# A nanobody against an endo/excinuclease amino terminal domain protein

The target, an endo/excinuclease amino terminal domain protein: MNPNKTNKPCVYITTSKGRGVVYIGVTSNLSERIWKHKHGVTEGIVKKYRVNQLVHYEWFDTMEEATSRELELRHWERAWKNQLVTSRNPYWKDLSHELW

The starting binder, a 121-residue nanobody: QVQLVESGGALVQPGGSLRLSCAASGFTFSSYDMRWYRQAPGKEREWVAYINSGGDRPSYEDSVKGRFTISRDDARNTVYLQMNSLKPEDTAVYYCAKPKSPFAPTITYSWGQGTQVTVSS

A model of the two together, with the target as the first chain:
């Protein structure tokens, strides 16, 4: 894992097995946030539905920009979010191995 | 060279309407999703509206939904924001934006200079 590579404002999308639920988050430390999701320490939907497979992420220079992107994505229809993920990750693989 | 030039901002009364335009050049406009942001005095820039490259997938921040309409005219390389039922809290400098490169390791935006919208009684 390269801490400098993942210690940056980031918008990310996680999914449950079978792609039934997607979650959009924002963080300043992606590897720490995904570790928390996978270890069940994150409250809410991620813990309840095991929404811990990282399928998409985008880096930003500031949290202001990342937060605005997160808000934009939350207002997209599910089909548009699915197309975004698929465009860069056609098989919806868990990308968390890129963080370690 | 990428240029985004916003226009149409004005002083209007509450309840009024304005149409903002953003003229784009220096890139293949029809290939890019476009966005409007705004920045009120003393606040951070915030997202307002989004439209995809195809023009058929608009979306809006909750406080403007039902009042604002984003659209695009690819023949004129222009994105629009029709603003109806304006409120004092809509007072801000309005910017259009596009990502510089959606595939770079870090997403950054190209911005215009902005156009001032002031809603006051």
């Amino acid at each position: 894992m390269n801490p400098n590579k993942t210690n940056k404002p980031c918008v990310y999308i996680t999914t449950s097995k079978g792609r039934g639920v997607v979650y959009i988050g924002v963080t300043s430390n992606l590897s720490e946030r995904i570790w928390k999701h996978k270890h069940g320490v994150t409250e809410g939907i991620v813990k309840k539905y095991r929404v811990n497979q990282l399928v998409h992420y985008e880096w930003f220079d500031t949290m202001e920009e990342a937060t605005s992107r997160e808000l934009e994505l939350r207002h997209w229809e599910r089909a548009w979010k699915n197309q975004l993920v698929t465009s860069r990750n056609p098989y919806w693989k868990d990308l968390s191995h890129e963080l370690w | 060279q990428v240029q985004l030039v916003e226009s149409g901002g004005a002083l209007v009364q509450p309840g009024g309407s304005l149409r903002l335009s953003c003229a784009a050049s220096g890139f293949t406009f029809s290939s890019y999703d476009m966005r409007w942001y705004r920045q009120a005095p003393g606040k951070e820039r915030e997202w307002v509206a989004y439209i995809n490259s195809g023009g058929d997938r608009p979306s809006y921040e909750d406080s403007v939904k039902g009042r604002f309409t984003i659209s695009r005219d690819d023949a004129r390389n222009t994105v629009y924001l029709q603003m109806n039922s304006l409120k004092p809290e809509d007072t801000a400098v309005y910017y259009c934006a596009k990502p510089k490169s959606p595939f770079a390791p870090t997403i950054t935006y190209s911005w215009g200079q902005g156009t001032q919208v002031t809603v006051s009684s």

Residues are numbered sequentially along each chain, without an antibody numbering scheme. All structures and binding effects here are computed; none is measured.

The site on the target combines a helical surface with a strand and its adjoining loop. On the helical side, binder Arg35 forms a salt bridge with target Glu72, while binder Trp47 and Tyr50 lie against the stretch from target Leu71 to Trp76. Binder Asp62 hydrogen-bonds to target His75, and binder Arg57 reaches target Trp80 and Gln83. The binder's CDR3 loop covers target Glu58, Trp59 and Phe60 and makes hydrogen bonds to target Lys8 and Arg88.

## 1. Pro58 to Thr

With binder Pro58 changed to Thr, the complex is predicted to be more stable than with the starting design. Both residues only graze target Trp80, so contacts do not explain the gain; removing proline may relax the CDR2 backbone. This variant becomes the best design so far.

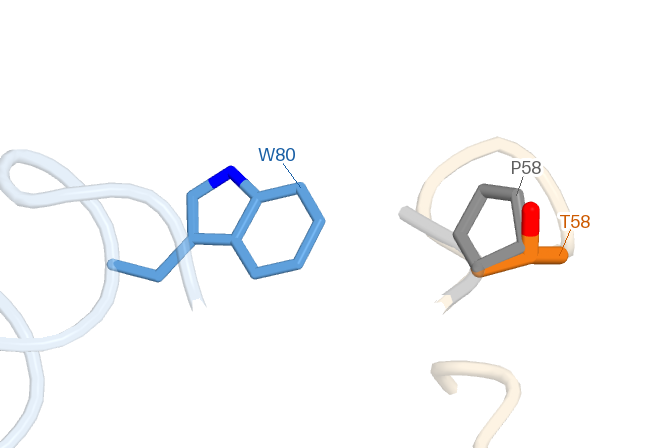
Pro58 to Thr, with the old side chain in gray, the new one in orange and target Trp80 in blue. Throughout, dashed lines are the polar contacts of just the one model drawn; only those that persist from model to model count as bonds in the text.

## 2. Tyr50 to Phe

For the Tyr50 to Phe variant, the computed verdict is strongly detrimental. In the best design so far this CDR2 tyrosine rests against target Trp76, whereas the variant cannot be placed reliably. Only the hydroxyl is removed, which suggests a polar role for it. Tyr50 stays.

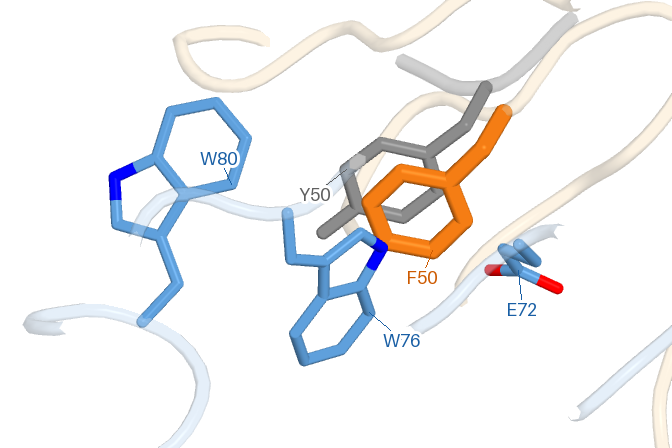
Tyr50 to Phe, with target Glu72, Trp76 and Trp80.

## 3. Arg35 to Lys

Arg35 to Lys is classed as sharply reducing predicted affinity. The CDR1 arginine pairs with target Glu72 despite the nearby positive charge of target Arg69. Lysine keeps the charge but yields no dependable complex, so the reach or flat guanidinium group of arginine probably matters.

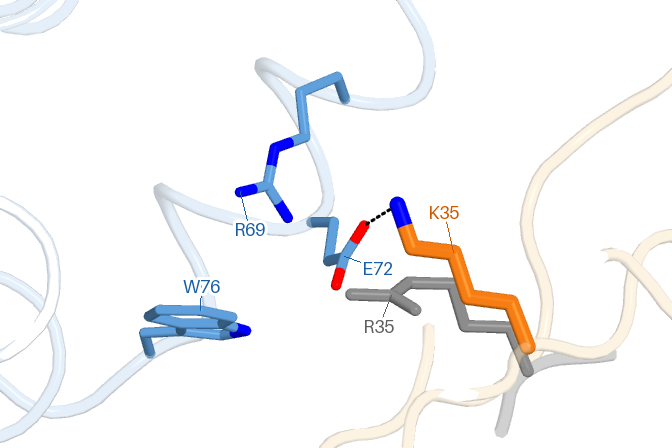
Arg35 to Lys, with target Arg69, Glu72 and Trp76.

## 4. Thr58 to Leu

If the binder acquires Thr58 to Leu, the complex is expected to be more stable. Leucine, like threonine, only brushes target Trp80. The benefit may come from the shape or internal packing of CDR2, though the contacts do not settle this. Leu58 is carried forward.

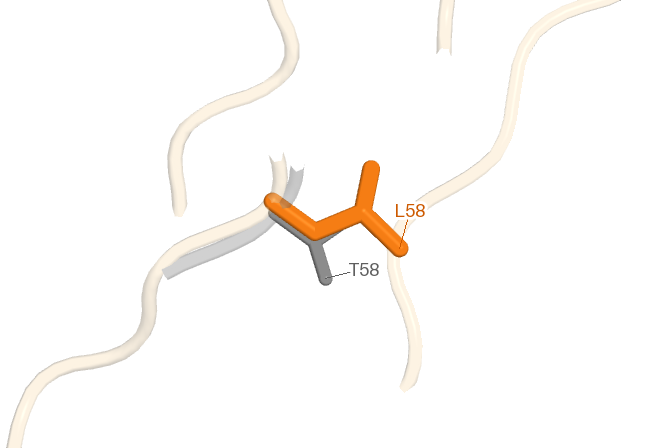
Thr58 to Leu, with no target residue close enough to draw.

## 5. Arg57 to Asn

The Arg57 to Asn variant is predicted to be highly detrimental. Asparagine still meets target Trp80 but loses the hydrogen bond to target Gln83, presumably for lack of reach. Binder Trp47 and Ser59 also lose their hydrogen bonds to the target. New contacts from binder Tyr37 and Tyr109 do not compensate, and Arg57 remains in CDR2.

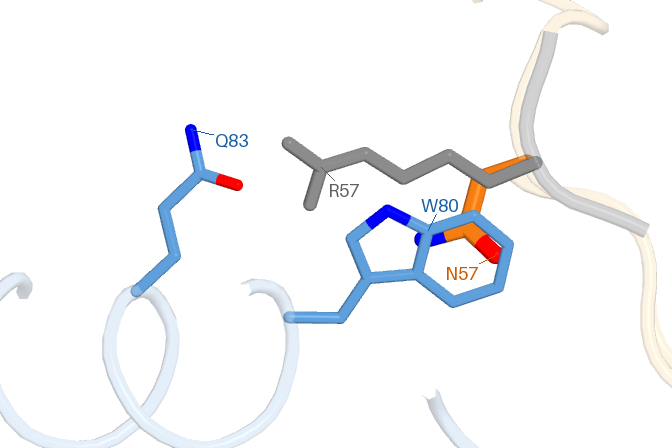
Arg57 to Asn, with target Trp80 and Gln83.

## 6. Ile107 to Ser

Ile107 to Ser counts as strongly affinity-reducing in the prediction. This CDR3 isoleucine lies against target Glu58 and Phe60 and shares a backbone hydrogen bond with target Trp59. Serine retains only the Phe60 contact, suggesting that a larger side chain helps hold the backbones together.

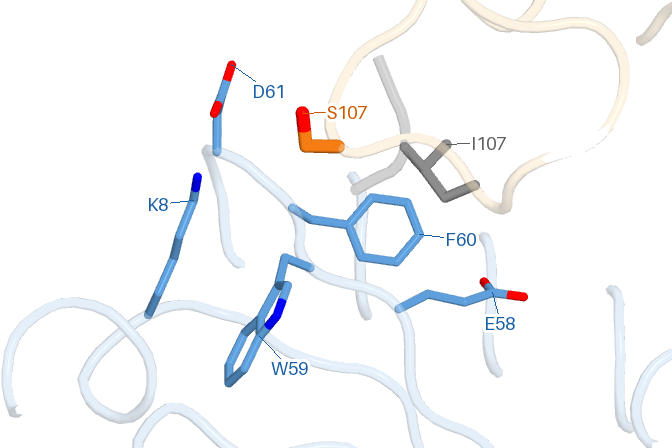
Ile107 to Ser, with target Lys8, Glu58, Trp59, Phe60 and Asp61.

## 7. Ser59 to Phe

Given Ser59 to Phe, the modelled complex is far less stable. In the best design so far, this CDR2 serine hydrogen-bonds to the backbone of target His75. A phenyl ring cannot make that bond and may be too bulky; the variant finds no convincing binding position.

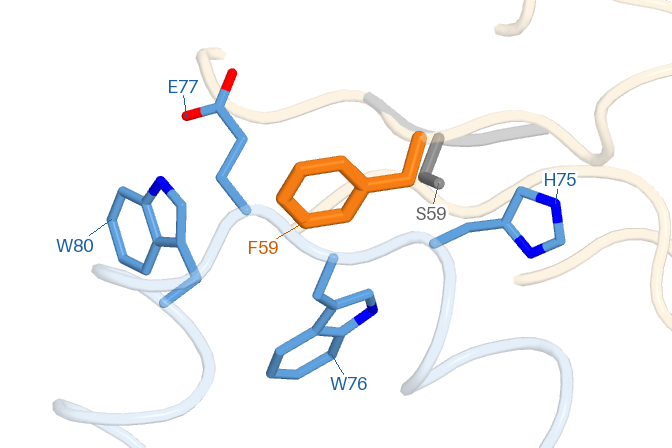
Ser59 to Phe, with target His75, Trp76, Glu77 and Trp80.

## 8. Ala104 to Gln

For Ala104 to Gln, the computed effect is inconsequential. Either side chain makes only glancing contact with target Arg88, so this CDR3 position seems to have spare room but little to gain. The best design so far keeps alanine.

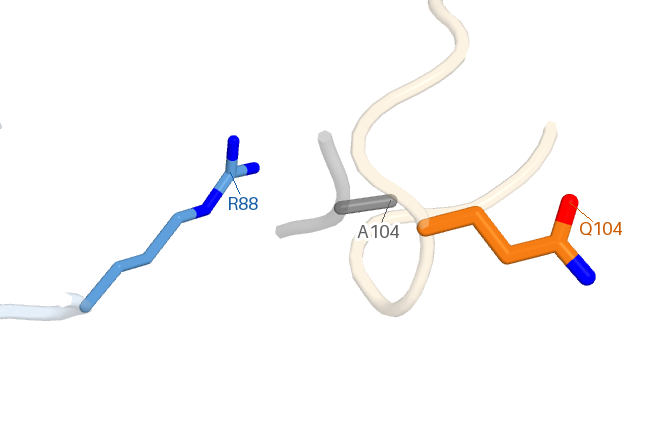
Ala104 to Gln, with target Arg88.

## 9. Ile107 to Arg

Ile107 to Arg is classed as greatly lowering predicted affinity. Arginine might in principle pair with target Glu58, but no reliable arrangement emerges. A long, charged side chain is probably a poor substitute for compact hydrocarbon beside target Phe60.

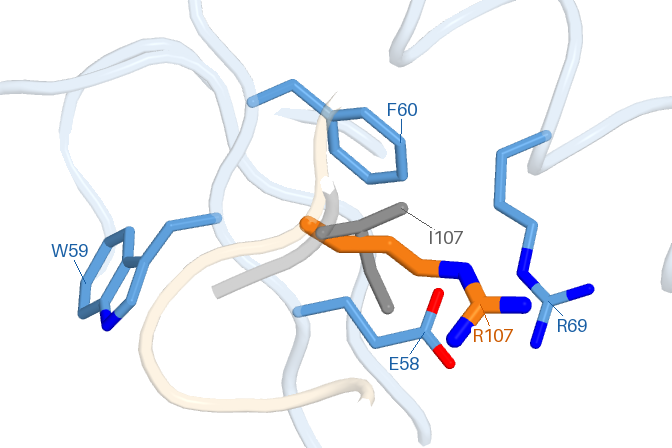
Ile107 to Arg, with target Glu58, Trp59, Phe60 and Arg69.

## 10. Pro105 to Glu

With Pro105 changed to Glu, the complex is predicted to be much less stable. The backbone of this CDR3 proline hydrogen-bonds to that of target Trp59, while the variant's placement is uncertain. Glutamate offers the same carbonyl, so lost rigidity or added charge is the likelier cause.

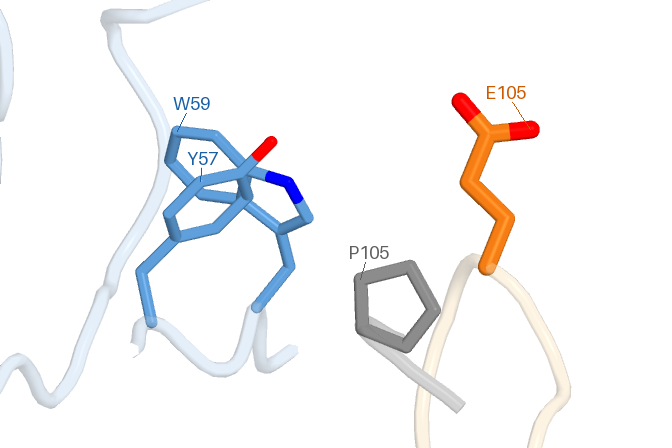
Pro105 to Glu, laid onto the earlier design's pose, with target Tyr57 and Trp59.

## 11. Arg57 to Leu

The computed verdict on Arg57 to Leu is severely detrimental. Leucine could offer a nonpolar surface to target Trp80, but cannot replace arginine's hydrogen bond to target Gln83. No trustworthy complex results, suggesting that hydrophobicity alone is insufficient here.

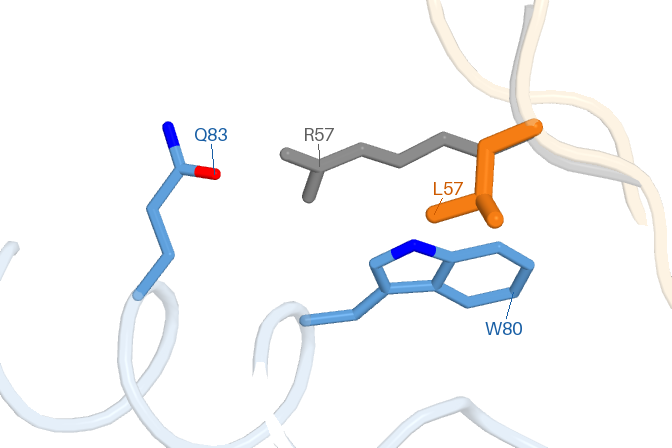
Arg57 to Leu, superimposed on the earlier design's pose, with target Trp80 and Gln83.

## 12. Thr106 to Val

Thr106 to Val is predicted to be affinity-neutral. In the best design so far, this CDR3 threonine only skims target Trp59; valine, with a methyl in place of the hydroxyl, sits more fully against it. The closer contact brings no clear advantage, and threonine is kept.

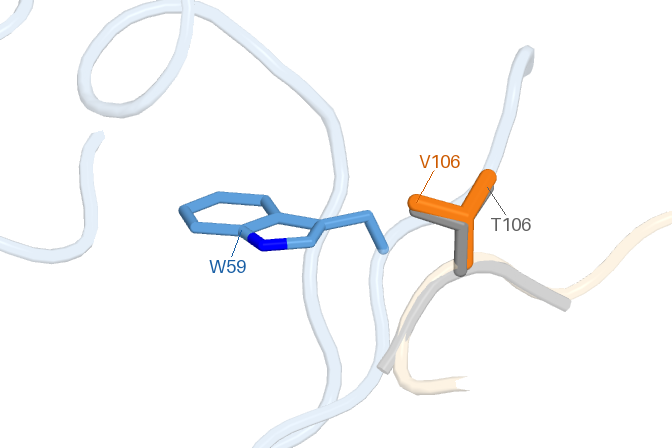
Thr106 to Val, with target Trp59.

## 13. Ile107 to His

If the binder takes Ile107 to His, the complex is expected to be less stable. Histidine preserves the contacts with target Glu58, Trp59 and Phe60 and adds a hydrogen bond to Glu58, which may explain why it costs less than serine or arginine.

Elsewhere, as in the serine variant, binder Trp47 loses its backbone hydrogen bond to target Ser68, which binder Tyr37 now touches. That adjustment, or the cost of burying a polar ring, may outweigh the new bond. Ile107 stays.

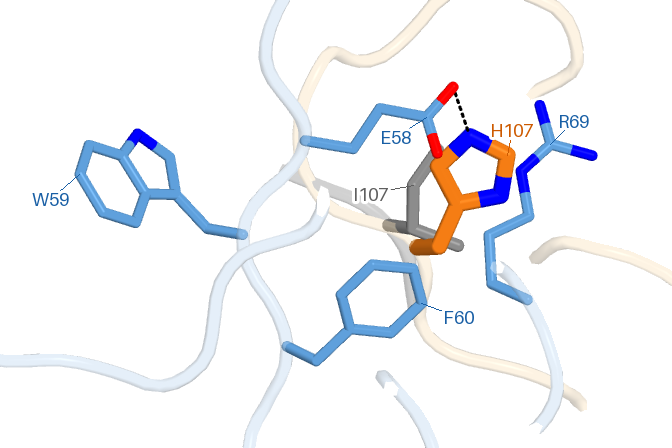
Ile107 to His, with target Glu58, Trp59, Phe60 and Arg69.

## 14. Ser101 to Asp

For the Ser101 to Asp variant, the predicted effect is beneficial. Neither residue makes lasting contact with the target, so the cause is unclear. Aspartate might steady CDR3 or improve longer-range electrostatics. Asp101 joins Leu58 in the best design so far.

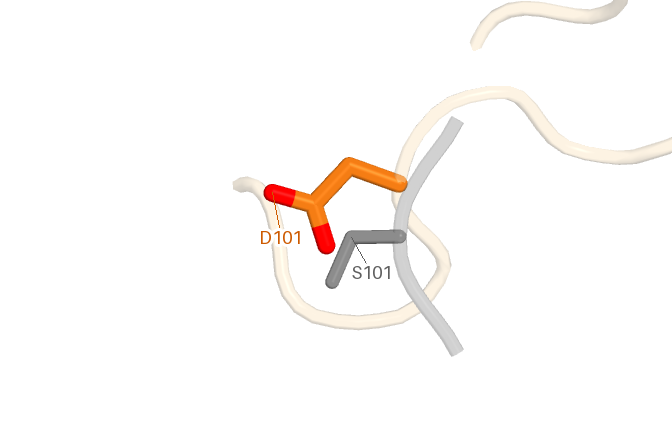
Ser101 to Asp, with no target residue near enough to show.

## 15. Arg57 to Met

Arg57 to Met is classed as sharply reducing computed affinity. Methionine is long and flexible and still lies against target Trp80, but the bond to target Gln83 is gone. The binder shifts, and its Ile107 loses contact with target Glu58. Arginine's polar tip may therefore help position the whole nanobody.

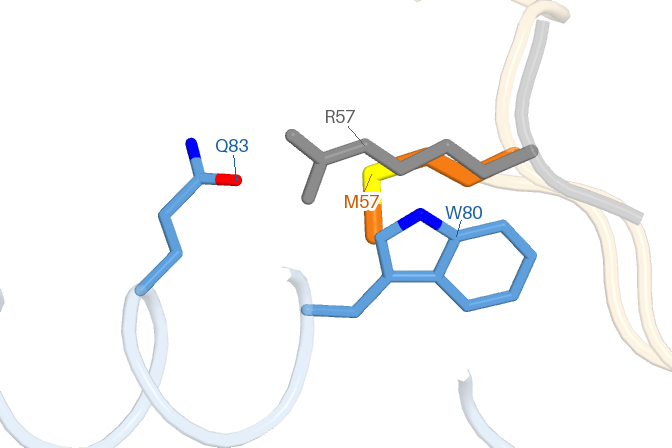
Arg57 to Met, with target Trp80 and Gln83.

## 16. Arg35 to Tyr

Given Arg35 to Tyr, the modelled complex is far less stable. A neutral phenol cannot form the salt bridge with target Glu72, and no well-defined binding mode is found. Together with the lysine variant, this suggests that both the charge and the shape of arginine count.

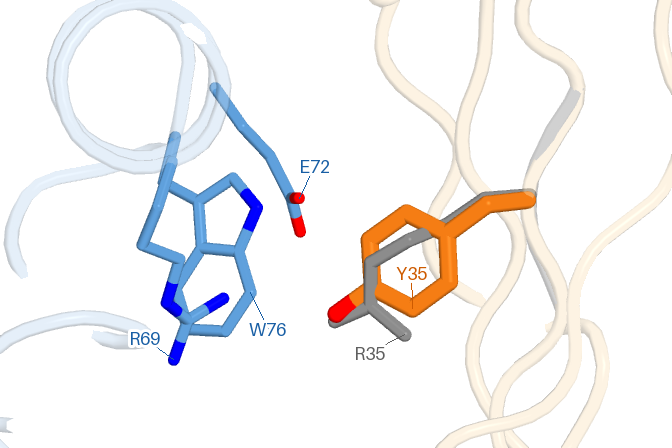
Arg35 to Tyr, laid onto the earlier design's pose, with target Arg69, Glu72 and Trp76.

## 17. Ser59 to Asp

The computed verdict on Ser59 to Asp is strongly detrimental. Serine's hydroxyl can donate a hydrogen bond to the backbone of target His75, which a carboxylate cannot do. As with phenylalanine, the binder cannot be positioned with confidence, consistent with a need for a small donor.

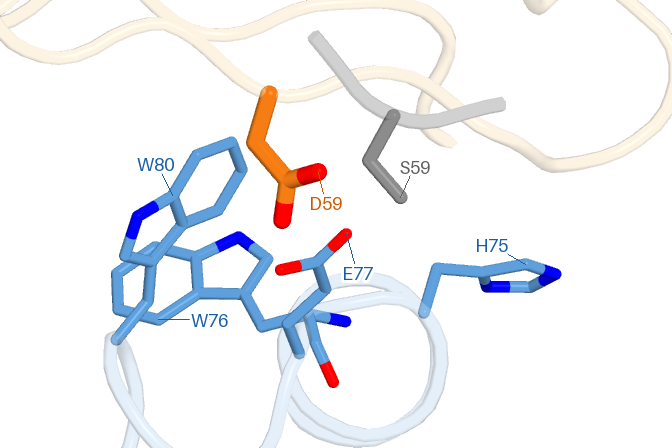
Ser59 to Asp, with target His75, Trp76, Glu77 and Trp80.

## 18. Pro102 to Gly

Pro102 to Gly is predicted to be strongly affinity-reducing. This proline's backbone accepts a hydrogen bond from target Arg88, while the variant has no dependable placement. Glycine keeps the carbonyl but may leave CDR3 too flexible to present it.

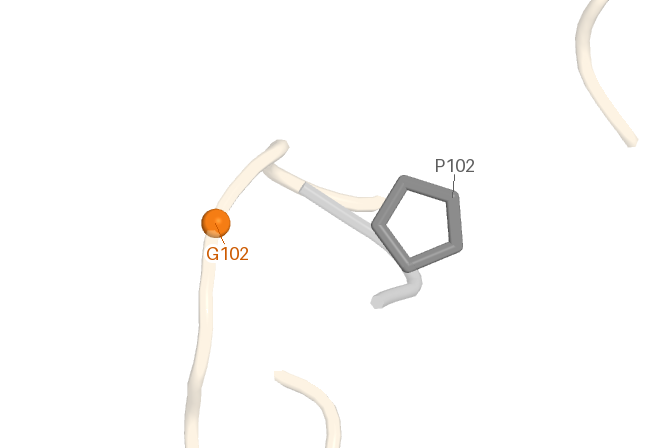
Pro102 to Gly, superimposed on the earlier design's pose, with no target residue close enough to draw.

## 19. Arg57 to Ser

With Arg57 changed to Ser, the complex is expected to be much less stable. Serine is probably too short either to cover target Trp80 or to reach target Gln83, and no reliable complex is obtained. Arginine is retained.

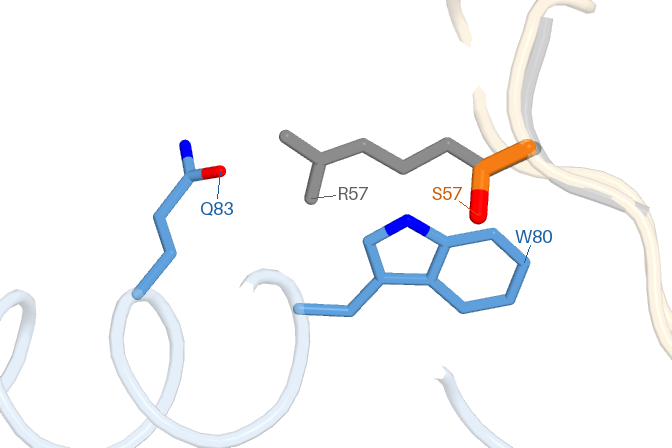
Arg57 to Ser, laid onto the earlier design's pose, with target Trp80 and Gln83.

## The final design

The best design overall: QVQLVESGGALVQPGGSLRLSCAASGFTFSSYDMRWYRQAPGKEREWVAYINSGGDRLSYEDSVKGRFTISRDDARNTVYLQMNSLKPEDTAVYYCAKPKDPFAPTITYSWGQGTQVTVSS

This is variant 14, which differs from the start by Pro58 to Leu and Ser101 to Asp. Its predicted binding is far better than that of the starting design, and its interface is modelled with moderate confidence. It has hydrogen bonds absent at the start, from the backbone of binder Trp47 to target Ser68 and from binder Ser59 to the backbone of target His75. Neither involves a changed residue, suggesting that the changes act indirectly.

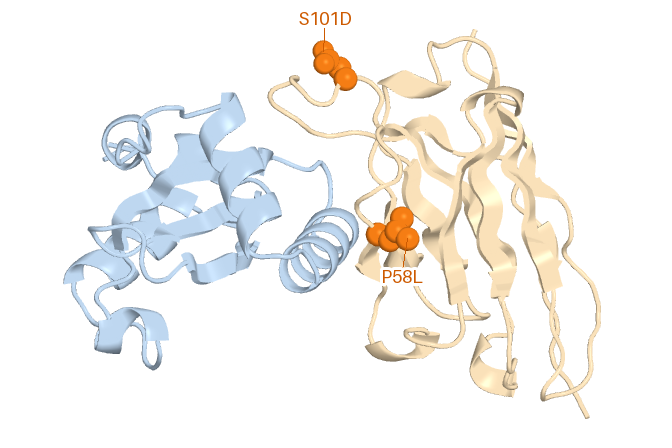
The whole final complex, with the target in pale blue, the binder in pale orange and the side chains that differ from the start as orange spheres.

## What this target wants from a binder

On the helical side, the predictions favor precise polar groups backed by aromatic packing. Binder position 35 is best served by arginine, paired with target Glu72, and position 57 by another arginine, which both covers target Trp80 and bonds to target Gln83. The binder fares best with tyrosine at 50, beside target Trp76, and a small hydroxyl at 59, facing the backbone of target His75. Binder Trp47 and Asp62 also line this surface, but no variant tests them.

On the strand side, the predictions favor nonpolar isoleucine at binder position 107, against target Phe60, and prolines at 102 and 105, probably to shape CDR3 for backbone hydrogen bonding. Binder positions 104 and 106 tolerate the changes tried, and the gains come from Leu58 and Asp101, which have little or no direct contact with the target.

The changes to avoid, by these predictions, are those that remove an established hydrogen bond or salt bridge, replace either of those prolines or put a polar side chain at 107. Even conservative exchanges, such as Arg35 to Lys and Tyr50 to Phe, carry a large predicted cost in binding.